Researcher: The target is an archaeal cytidyltransferase-like domain-containing protein: MVKVMAQGTFDILHPGHLHYLKKSKELGDELVVVIARDSRVKEKKGPYFDEEERKKMVEALDPVDEAVLGSKGDIYSTVREIDPEIITLGYDQNHDEEKVKKMAKKATDHEVNVERISGLEDYSSSNIRSS

The starting minibinder is: MKILEKKGYKVEKIEIDDNDGVAILKSKKGNIFQILFERKNGELIFIQIVSTNKKELKKLSKEINKEVKKEIEELFKEAQ

Computed backbone of the complex, before any changes:
């Protein structure tokens, strides 16, 4: 059983989100998606959907086996609870893959592969999320 | 928007850019739908409907036809 963990805000959906989640699911047997809590989204407009709405919407997507809200504390607690074999990062996410791998190993007590999912050729910008 | 309103859906939001578009609808029961389009060769092509309510998703999926898609495309043009 290979459990994959994806993560993001997933407010108003777009094809890049669908691509990211589909490719994440293809890496394993179960895809668990971590939804950013409203408290982590600091834009003055805020997200269009609240965290529960975003969680429910993502959980309804075909590739997604489970959607959960992120821990109120930090990502370390979330990774420990999910205990994934693979963590996926979006093309435009500013995470250091090696730092994520080291943190995940500490949280789970096993090796965790970190995979960055390529974006769509015509979709290299995060401007859609700010709409 | 006349066709969607006659079928019992309200348009809550239209978003569009160079790459894609999304129409957010709300049914009379309060369920939310996201109808996603992707721009290919300058044309917005219907991709998928996303909703938390499977029964209403199935209903709306059957109602998404050429006329409804054209109405949504006109809304995208107005929003640009």
């Amino acid at each position: 059983m290979v459990k994959v963990m994806a993560q993001g805000t997933f407010d108003i959906l777009h094809p890049g989100h669908l691509h990211y989640l589909k490719k994440s699911k293809e890496l394993g047997d179960e895809l668990v998606v971590v939804i950013a809590r409203d408290s982590r989204v600091k834009e003055k407009k805020g997200p269009y959907f609240d965290e529960e709405e975003r969680k429910k919407m993502v959980e309804a997507l075909d590739p997604v086996d489970e959607a959960v809200l992120g821990s109120k504390g930090d990502i370390y607690s979330t990774v420990r609870e999910i205990d994934p074999e693979i963590i996926t990062l979006g093309y435009d996410q500013n995470h250091d893959e090696e730092k994520v791998k080291k943190m995940a190993k500490k949280a789970t007590d096993h090796e965790v592969n970190v995979e960055r999912i390529s974006g769509l050729e015509d979709y290299s910008s995060s401007n859609i999320r700010s709409s | 928007m006349k066709i969607l309103e006659k079928k019992g859906y309200k348009v809550e939001k239209i978003e569009i850019d160079d790459n894609d578009g999304v129409a957010i609808l709300k049914s009379k029961k309060g369920n939310i739908f996201q109808i996603l389009f992707e721009r290919k060769n300058g044309e917005l092509i219907f991709i998928q409907i996303v909703s938390t309510n499977k029964k209403e998703l199935k209903k709306l999926s059957k109602e998404i036809n050429k006329e409804v898609k054209k109405e949504i495309e006109e809304l995208f043009k107005e929003a640009q």

Modeller: All structures and binding effects here are a model's predictions, presumably reasonable guesses, but not measurements.

Researcher: Is the binder mutant Asp17Val/Ser51Glu predicted to bind more weakly than the starting design, or more strongly?

Modeller: Far more weakly, with no reliable pose. Binder Asp17 has no steady contact, while Ser51 grazes target Met57 and Ala60. A larger, charged glutamate may suit that nonpolar spot poorly, though the substitutions' effects can't be separated.

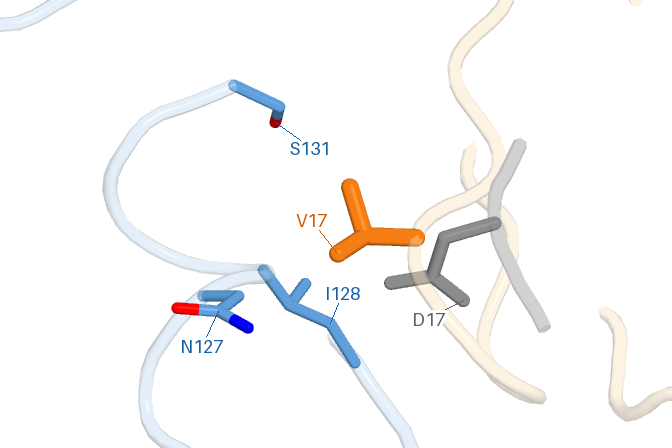
Asp17Val, with the old side chain gray, the new one orange, and target Asn127, Ile128 and Ser131 blue. The close-ups each come from a single predicted structure, whose polar contacts are dashed; the text goes by what most predictions agree on, which may be fewer bonds.

Researcher: Does Glu12Leu improve the predicted affinity?

Modeller: No, it drops. Either side chain, on the binder's first strand, only brushes target Tyr48, so the contacts don't explain the loss.

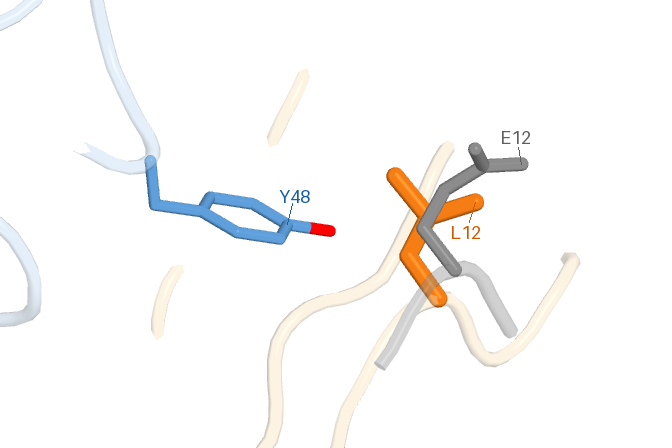
Glu12Leu with target Tyr48.

Researcher: With Asp20Leu, would you expect a stronger or weaker binder?

Modeller: Much weaker, I expect. Binder Asp20, on the second strand, rests against target Pro15, and the mutant has no convincing placement. Leucine could suit proline's ring, so aspartate's size or polarity may be what matters.

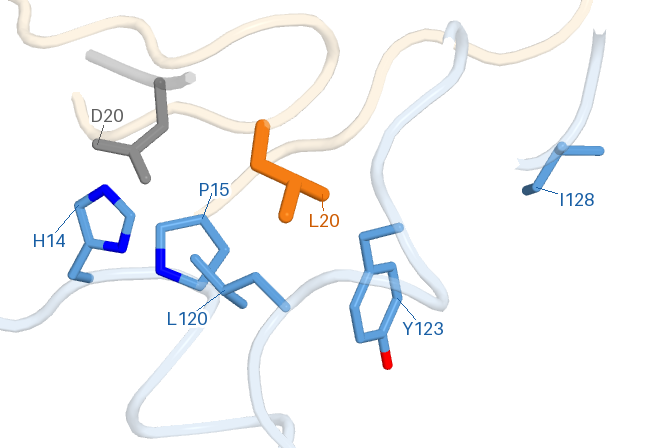
Asp20Leu with target His14, Pro15 and Tyr123.

Researcher: If we make Asp17Asn, do we lose affinity?

Modeller: No, predicted affinity holds. The pose shifts, but neither residue steadily touches the target, suggesting this charge is dispensable. The starting sequence remains the working design.

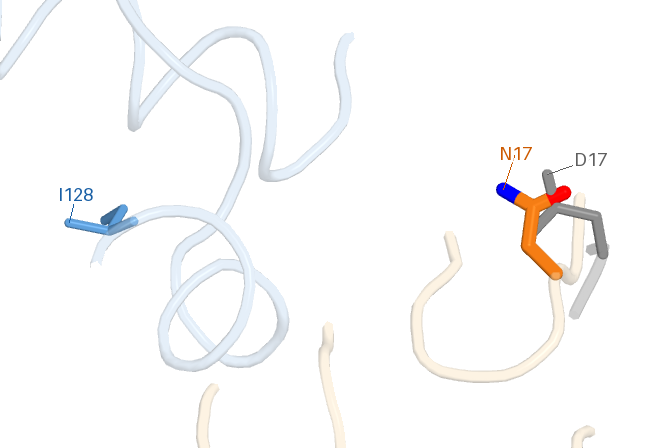
Asp17Asn with target Ile128.

Researcher: Can Glu15Asn out-bind the working design?

Modeller: No, it is predicted to fall short. Binder Glu15 lies against target Ile12, which the shorter asparagine hardly reaches. The pose shifts, and binder Thr52 leaves target Lys56. New contacts, including a hydrogen bond from binder Gln34 to target Asp11's backbone, apparently don't compensate.

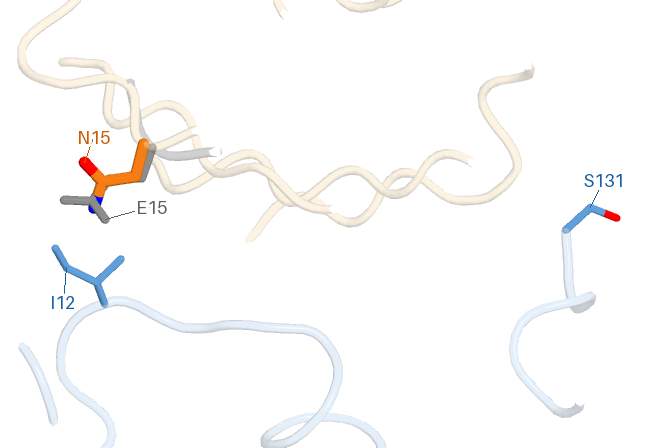
Glu15Asn with target Ile12 and Ser131.

Researcher: Gln34Lys: keep or toss, binding-wise?

Modeller: Toss; modelled binding worsens sharply, leaving no trustworthy pose. Binder Gln34, on the third strand, hydrogen-bonds to target Leu13's backbone and nestles against target Leu13 and Phe49. Lysine probably buries a charge there without matching the amide's bonding geometry.

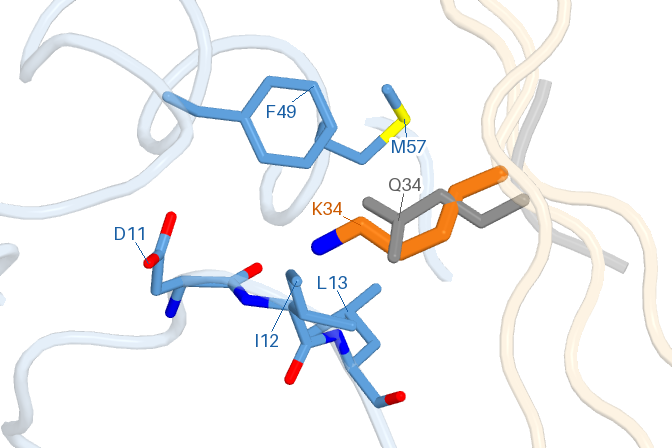
Gln34Lys with target Asp11, Leu13 and Phe49.

Researcher: Would Glu15Trp/Leu36Met bind more weakly than the working design, or more strongly?

Modeller: Far more weakly, by prediction, and its placement is uncertain. Binder Glu15 meets target Ile12, and binder Leu36 covers target Leu13, His14 and Leu18. The bulky indole or the longer, flexible methionine could spoil that fit.

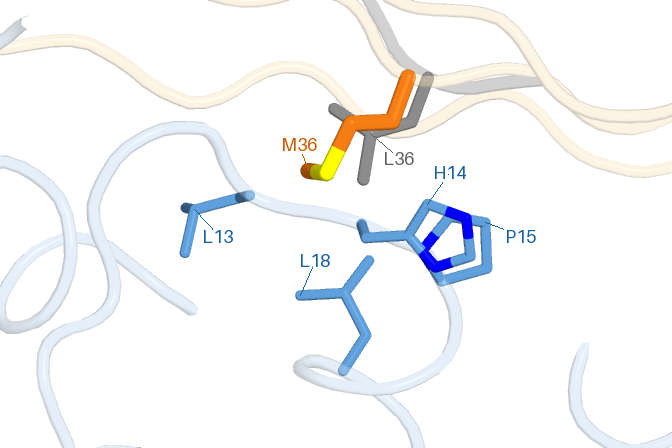
Leu36Met with target Leu13, His14 and Leu18.

Researcher: Tell me whether Ile24Glu improves affinity.

Modeller: No, computed affinity drops steeply. Binder Ile24, on the second strand, sits against target Ile12, Tyr48 and Phe49. Stripping water from a carboxylate to enter this hydrophobic cluster is costly, which may be why no dependable pose emerges.

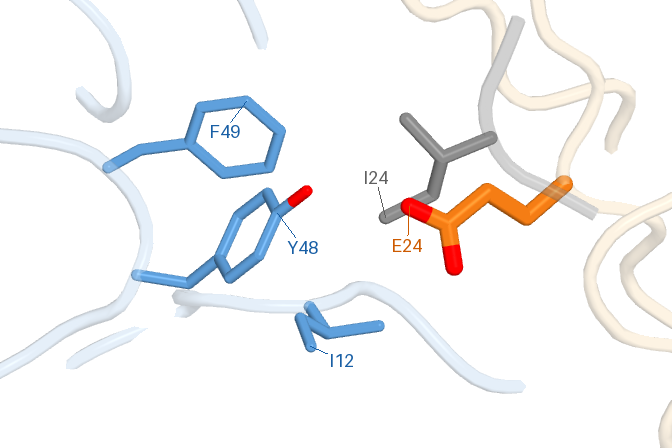
Ile24Glu with target Ile12, Tyr48 and Phe49.

Researcher: Would you call Gln34Trp a stronger or weaker binder?

Modeller: Much weaker in the prediction, with no settled pose. Tryptophan offers more nonpolar surface, but its rigid ring probably can't fit where glutamine reaches target Leu13's backbone.

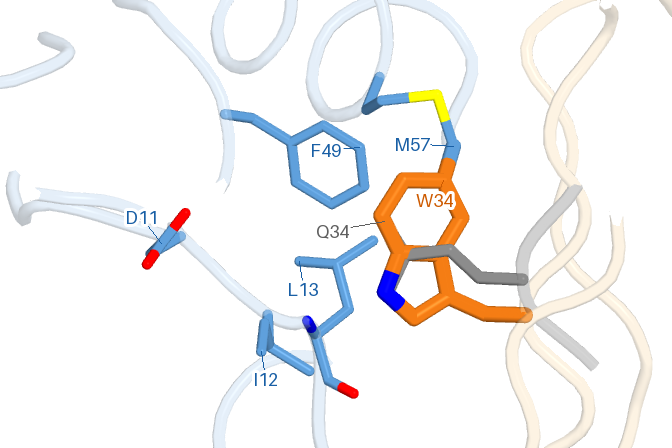
Gln34Trp with target Leu13, Phe49 and Met57.

Researcher: Do we lose affinity with Glu15Leu/Gln34Ile?

Modeller: Yes, predicted affinity falls a long way, and the binder can't be placed reliably. Isoleucine's side chain cannot reproduce glutamine's hydrogen bond to target Leu13. That fits the other substitutions at binder position 34, although replacing Glu15 beside target Ile12 may contribute.

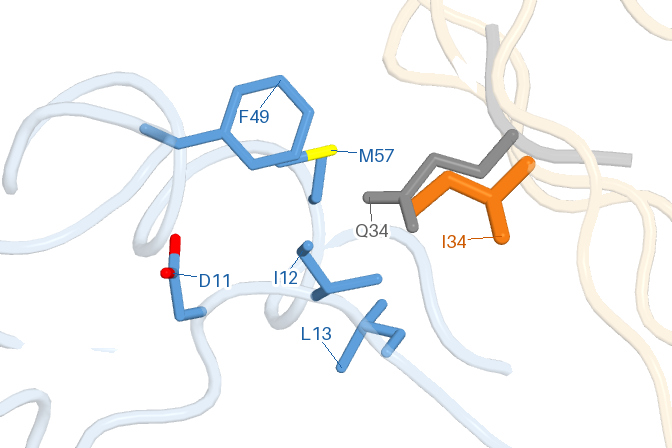
Gln34Ile with target Leu13, Phe49 and Met57.

Researcher: Can Lys13Met bind more tightly than the working design?

Modeller: No, it is predicted to fall far short. Binder Lys13, on the first strand, leans on target Ile12 and Tyr48. Methionine could plausibly do likewise, yet yields no credible pose. The charge may matter, but the contacts don't show why.

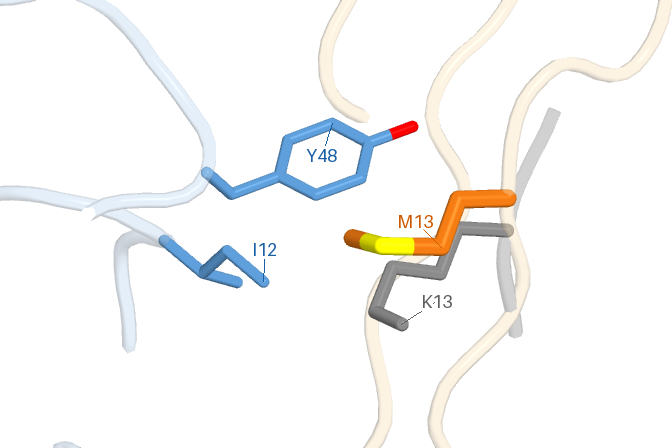
Lys13Met with target Ile12 and Tyr48.

Researcher: Keep or toss Leu36Ile?

Modeller: Keep; predicted binding improves, making this the working design. Isoleucine retains leucine's contacts with target Leu13, His14 and Leu18 and adds Pro15. The pose shifts, and binder Gln48 meets target Leu18. Branching near the backbone suits strands, and may also fit this patch more closely.

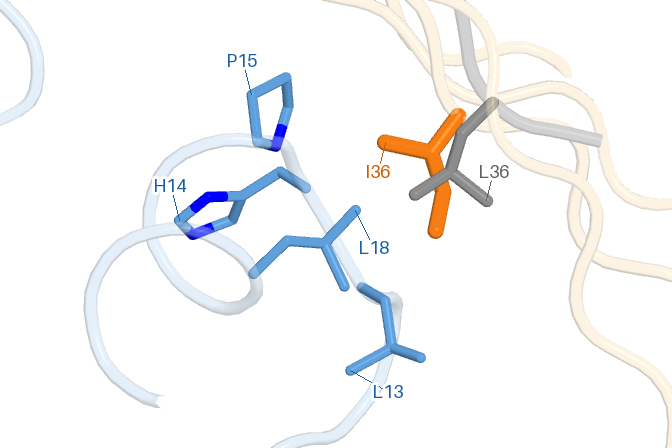
Leu36Ile with target Leu13, His14, Pro15 and Leu18.

Researcher: Would Glu38Gln/Val50Ala bind more weakly than that, or more strongly?

Modeller: More strongly, the prediction says, so both substitutions join the working design. Binder Gln38 settles on target Pro15, which glutamate only skims. On the fourth strand, binder Ala50 gives up valine's contact with target Leu13 but keeps Met57 and Leu61. In the shifted pose, binder Ile32 and Thr52 reach target Glu53, and binder Gln34 gains a hydrogen bond to target Asp11's backbone. The smaller alanine may let the sheet sit closer, but neither substitution can be credited alone.

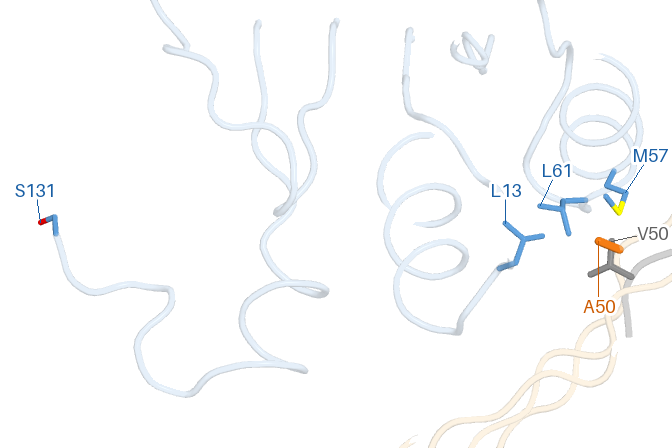
Val50Ala with target Leu13, Met57 and Leu61.

Researcher: Does Gln38Glu/Gln48Glu improve affinity?

Modeller: No, computed affinity is about level, so the working design stands. Binder Glu38 keeps target Pro15 and forms a salt bridge with target Arg129, while binder Glu48 keeps target Leu18 but loses Leu61. Gain and loss may cancel, or both may be small.

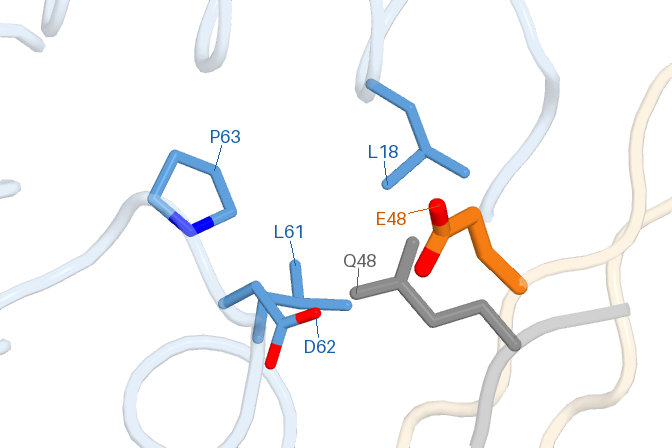
Gln48Glu with target Leu18, Leu61 and Asp62.

Researcher: With Ile32Leu/Phe33Gln, is the binder stronger or weaker?

Modeller: Weaker, as modelled. Binder Leu32 touches target Phe49, Glu53 and Met57, as isoleucine does. Binder Gln33 grazes target Met57, whereas phenylalanine has no steady contact. Elsewhere, binder Gln34 loses its bond to target Asp11, and binder Ala50 leaves target Leu61, suggesting a less snugly seated sheet.

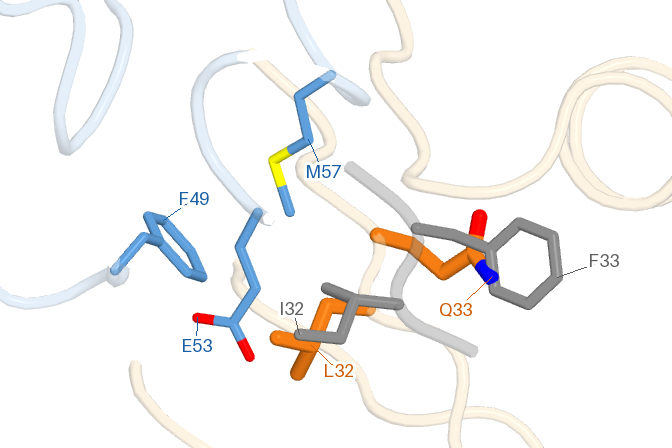
Ile32Leu/Phe33Gln with target Phe49, Glu53 and Met57.

Researcher: If we make Glu15Lys/Asp20Leu, do we lose affinity?

Modeller: Yes, expected affinity plunges. Binder Glu15 and Asp20 rest on target Ile12 and Pro15 respectively, and the mutant has no clear pose. Asp20Leu alone is very damaging in the starting design, so it may suffice here, leaving lysine's effect unknown.

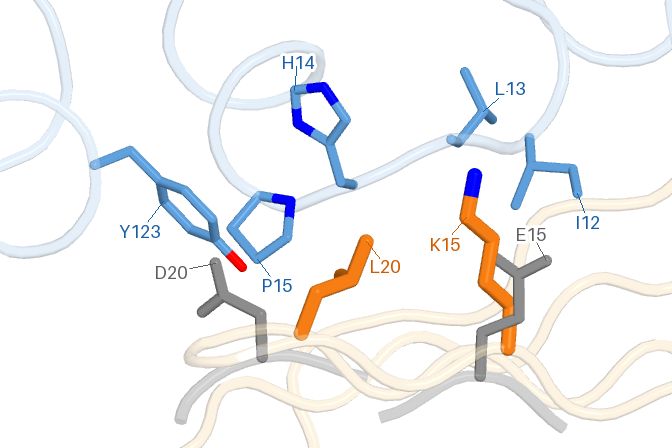
Glu15Lys/Asp20Leu with target Ile12, His14 and Pro15.

Researcher: Can Val22Thr/Ile32Leu out-bind the working design?

Modeller: No, they roughly tie in the prediction, and neither substitution is kept. Binder Thr22 preserves valine's contact with target Ile12 and adds a hydrogen bond to target Leu13's backbone, perhaps just repaying the hydroxyl's lost water. Binder Leu32 keeps isoleucine's contacts. Its apparent tolerance points toward Phe33Gln in the earlier loss, without proving it.

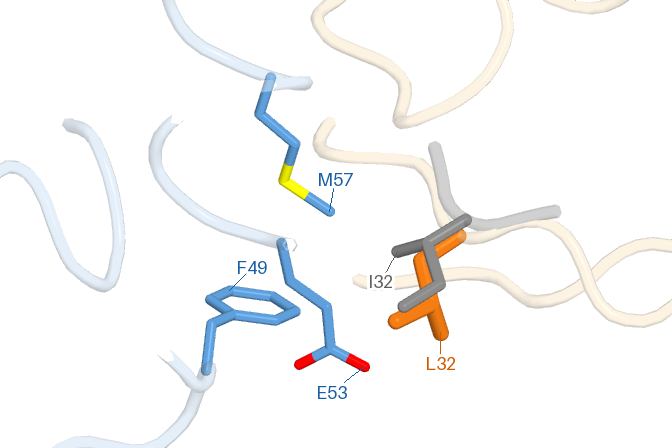
Ile32Leu with target Phe49, Glu53 and Met57.

Researcher: Gln48Met/Thr52Tyr: keep or toss?

Modeller: Toss; predicted binding worsens. Binder Met48 keeps target Leu18 and trades Leu61 for Ile128, Arg129 and Ser130. Binder Tyr52, in a loop, retains threonine's contacts and hydrogen-bonds to target Glu53. However, binder Ile32 loses target Glu53, and binder Gln34 loses target Met57 and the bond to Asp11. Gains at the edge seem to cost the centre its fit.

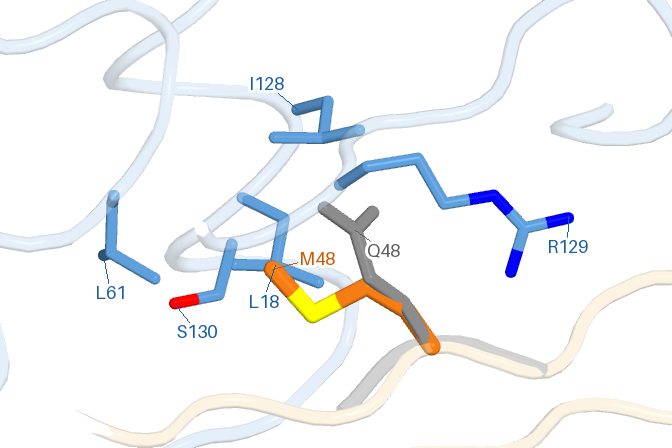
Gln48Met with target Leu18, Leu61, Ile128 and Arg129.

Researcher: Which design is best overall?

Modeller: Leu36Ile/Glu38Gln/Val50Ala, predicted to bind far better than the start: MKILEKKGYKVEKIEIDDNDGVAILKSKKGNIFQIIFQRKNGELIFIQIASTNKKELKKLSKEINKEVKKEIEELFKEAQ

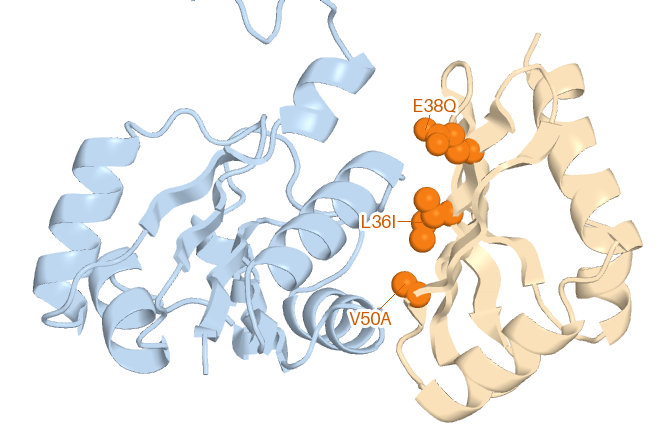
The final complex, with the target pale blue, the binder pale orange, and side chains differing from the start as orange spheres.

Researcher: What does this target want from a binder?

Modeller: The predictions favor a sheet fitted closely over the target's Asp11 to Pro15 stretch and neighbouring Leu18, Tyr48, Phe49, Met57 and Leu61. Binder Val22, Ile24, Ile32 and Ile36 supply branched hydrophobic surfaces, while Gln34's amide hydrogen-bonds to the target backbone at Asp11 and Leu13. Around them, the predictions favor keeping binder Lys13, Glu15 and Asp20, and pairing small Ala50 with Gln38. Similarly sized replacements at binder positions 22 and 32 appear tolerable together.

On the binder, they disfavor a carboxylate at 24, charged or bulky replacements for Gln34, nonpolar replacements for Lys13 or Asp20, and shortening Glu15 to asparagine. Extra contacts from positions 48 and 52 seem not to pay when they loosen Gln34's hold on the target backbone.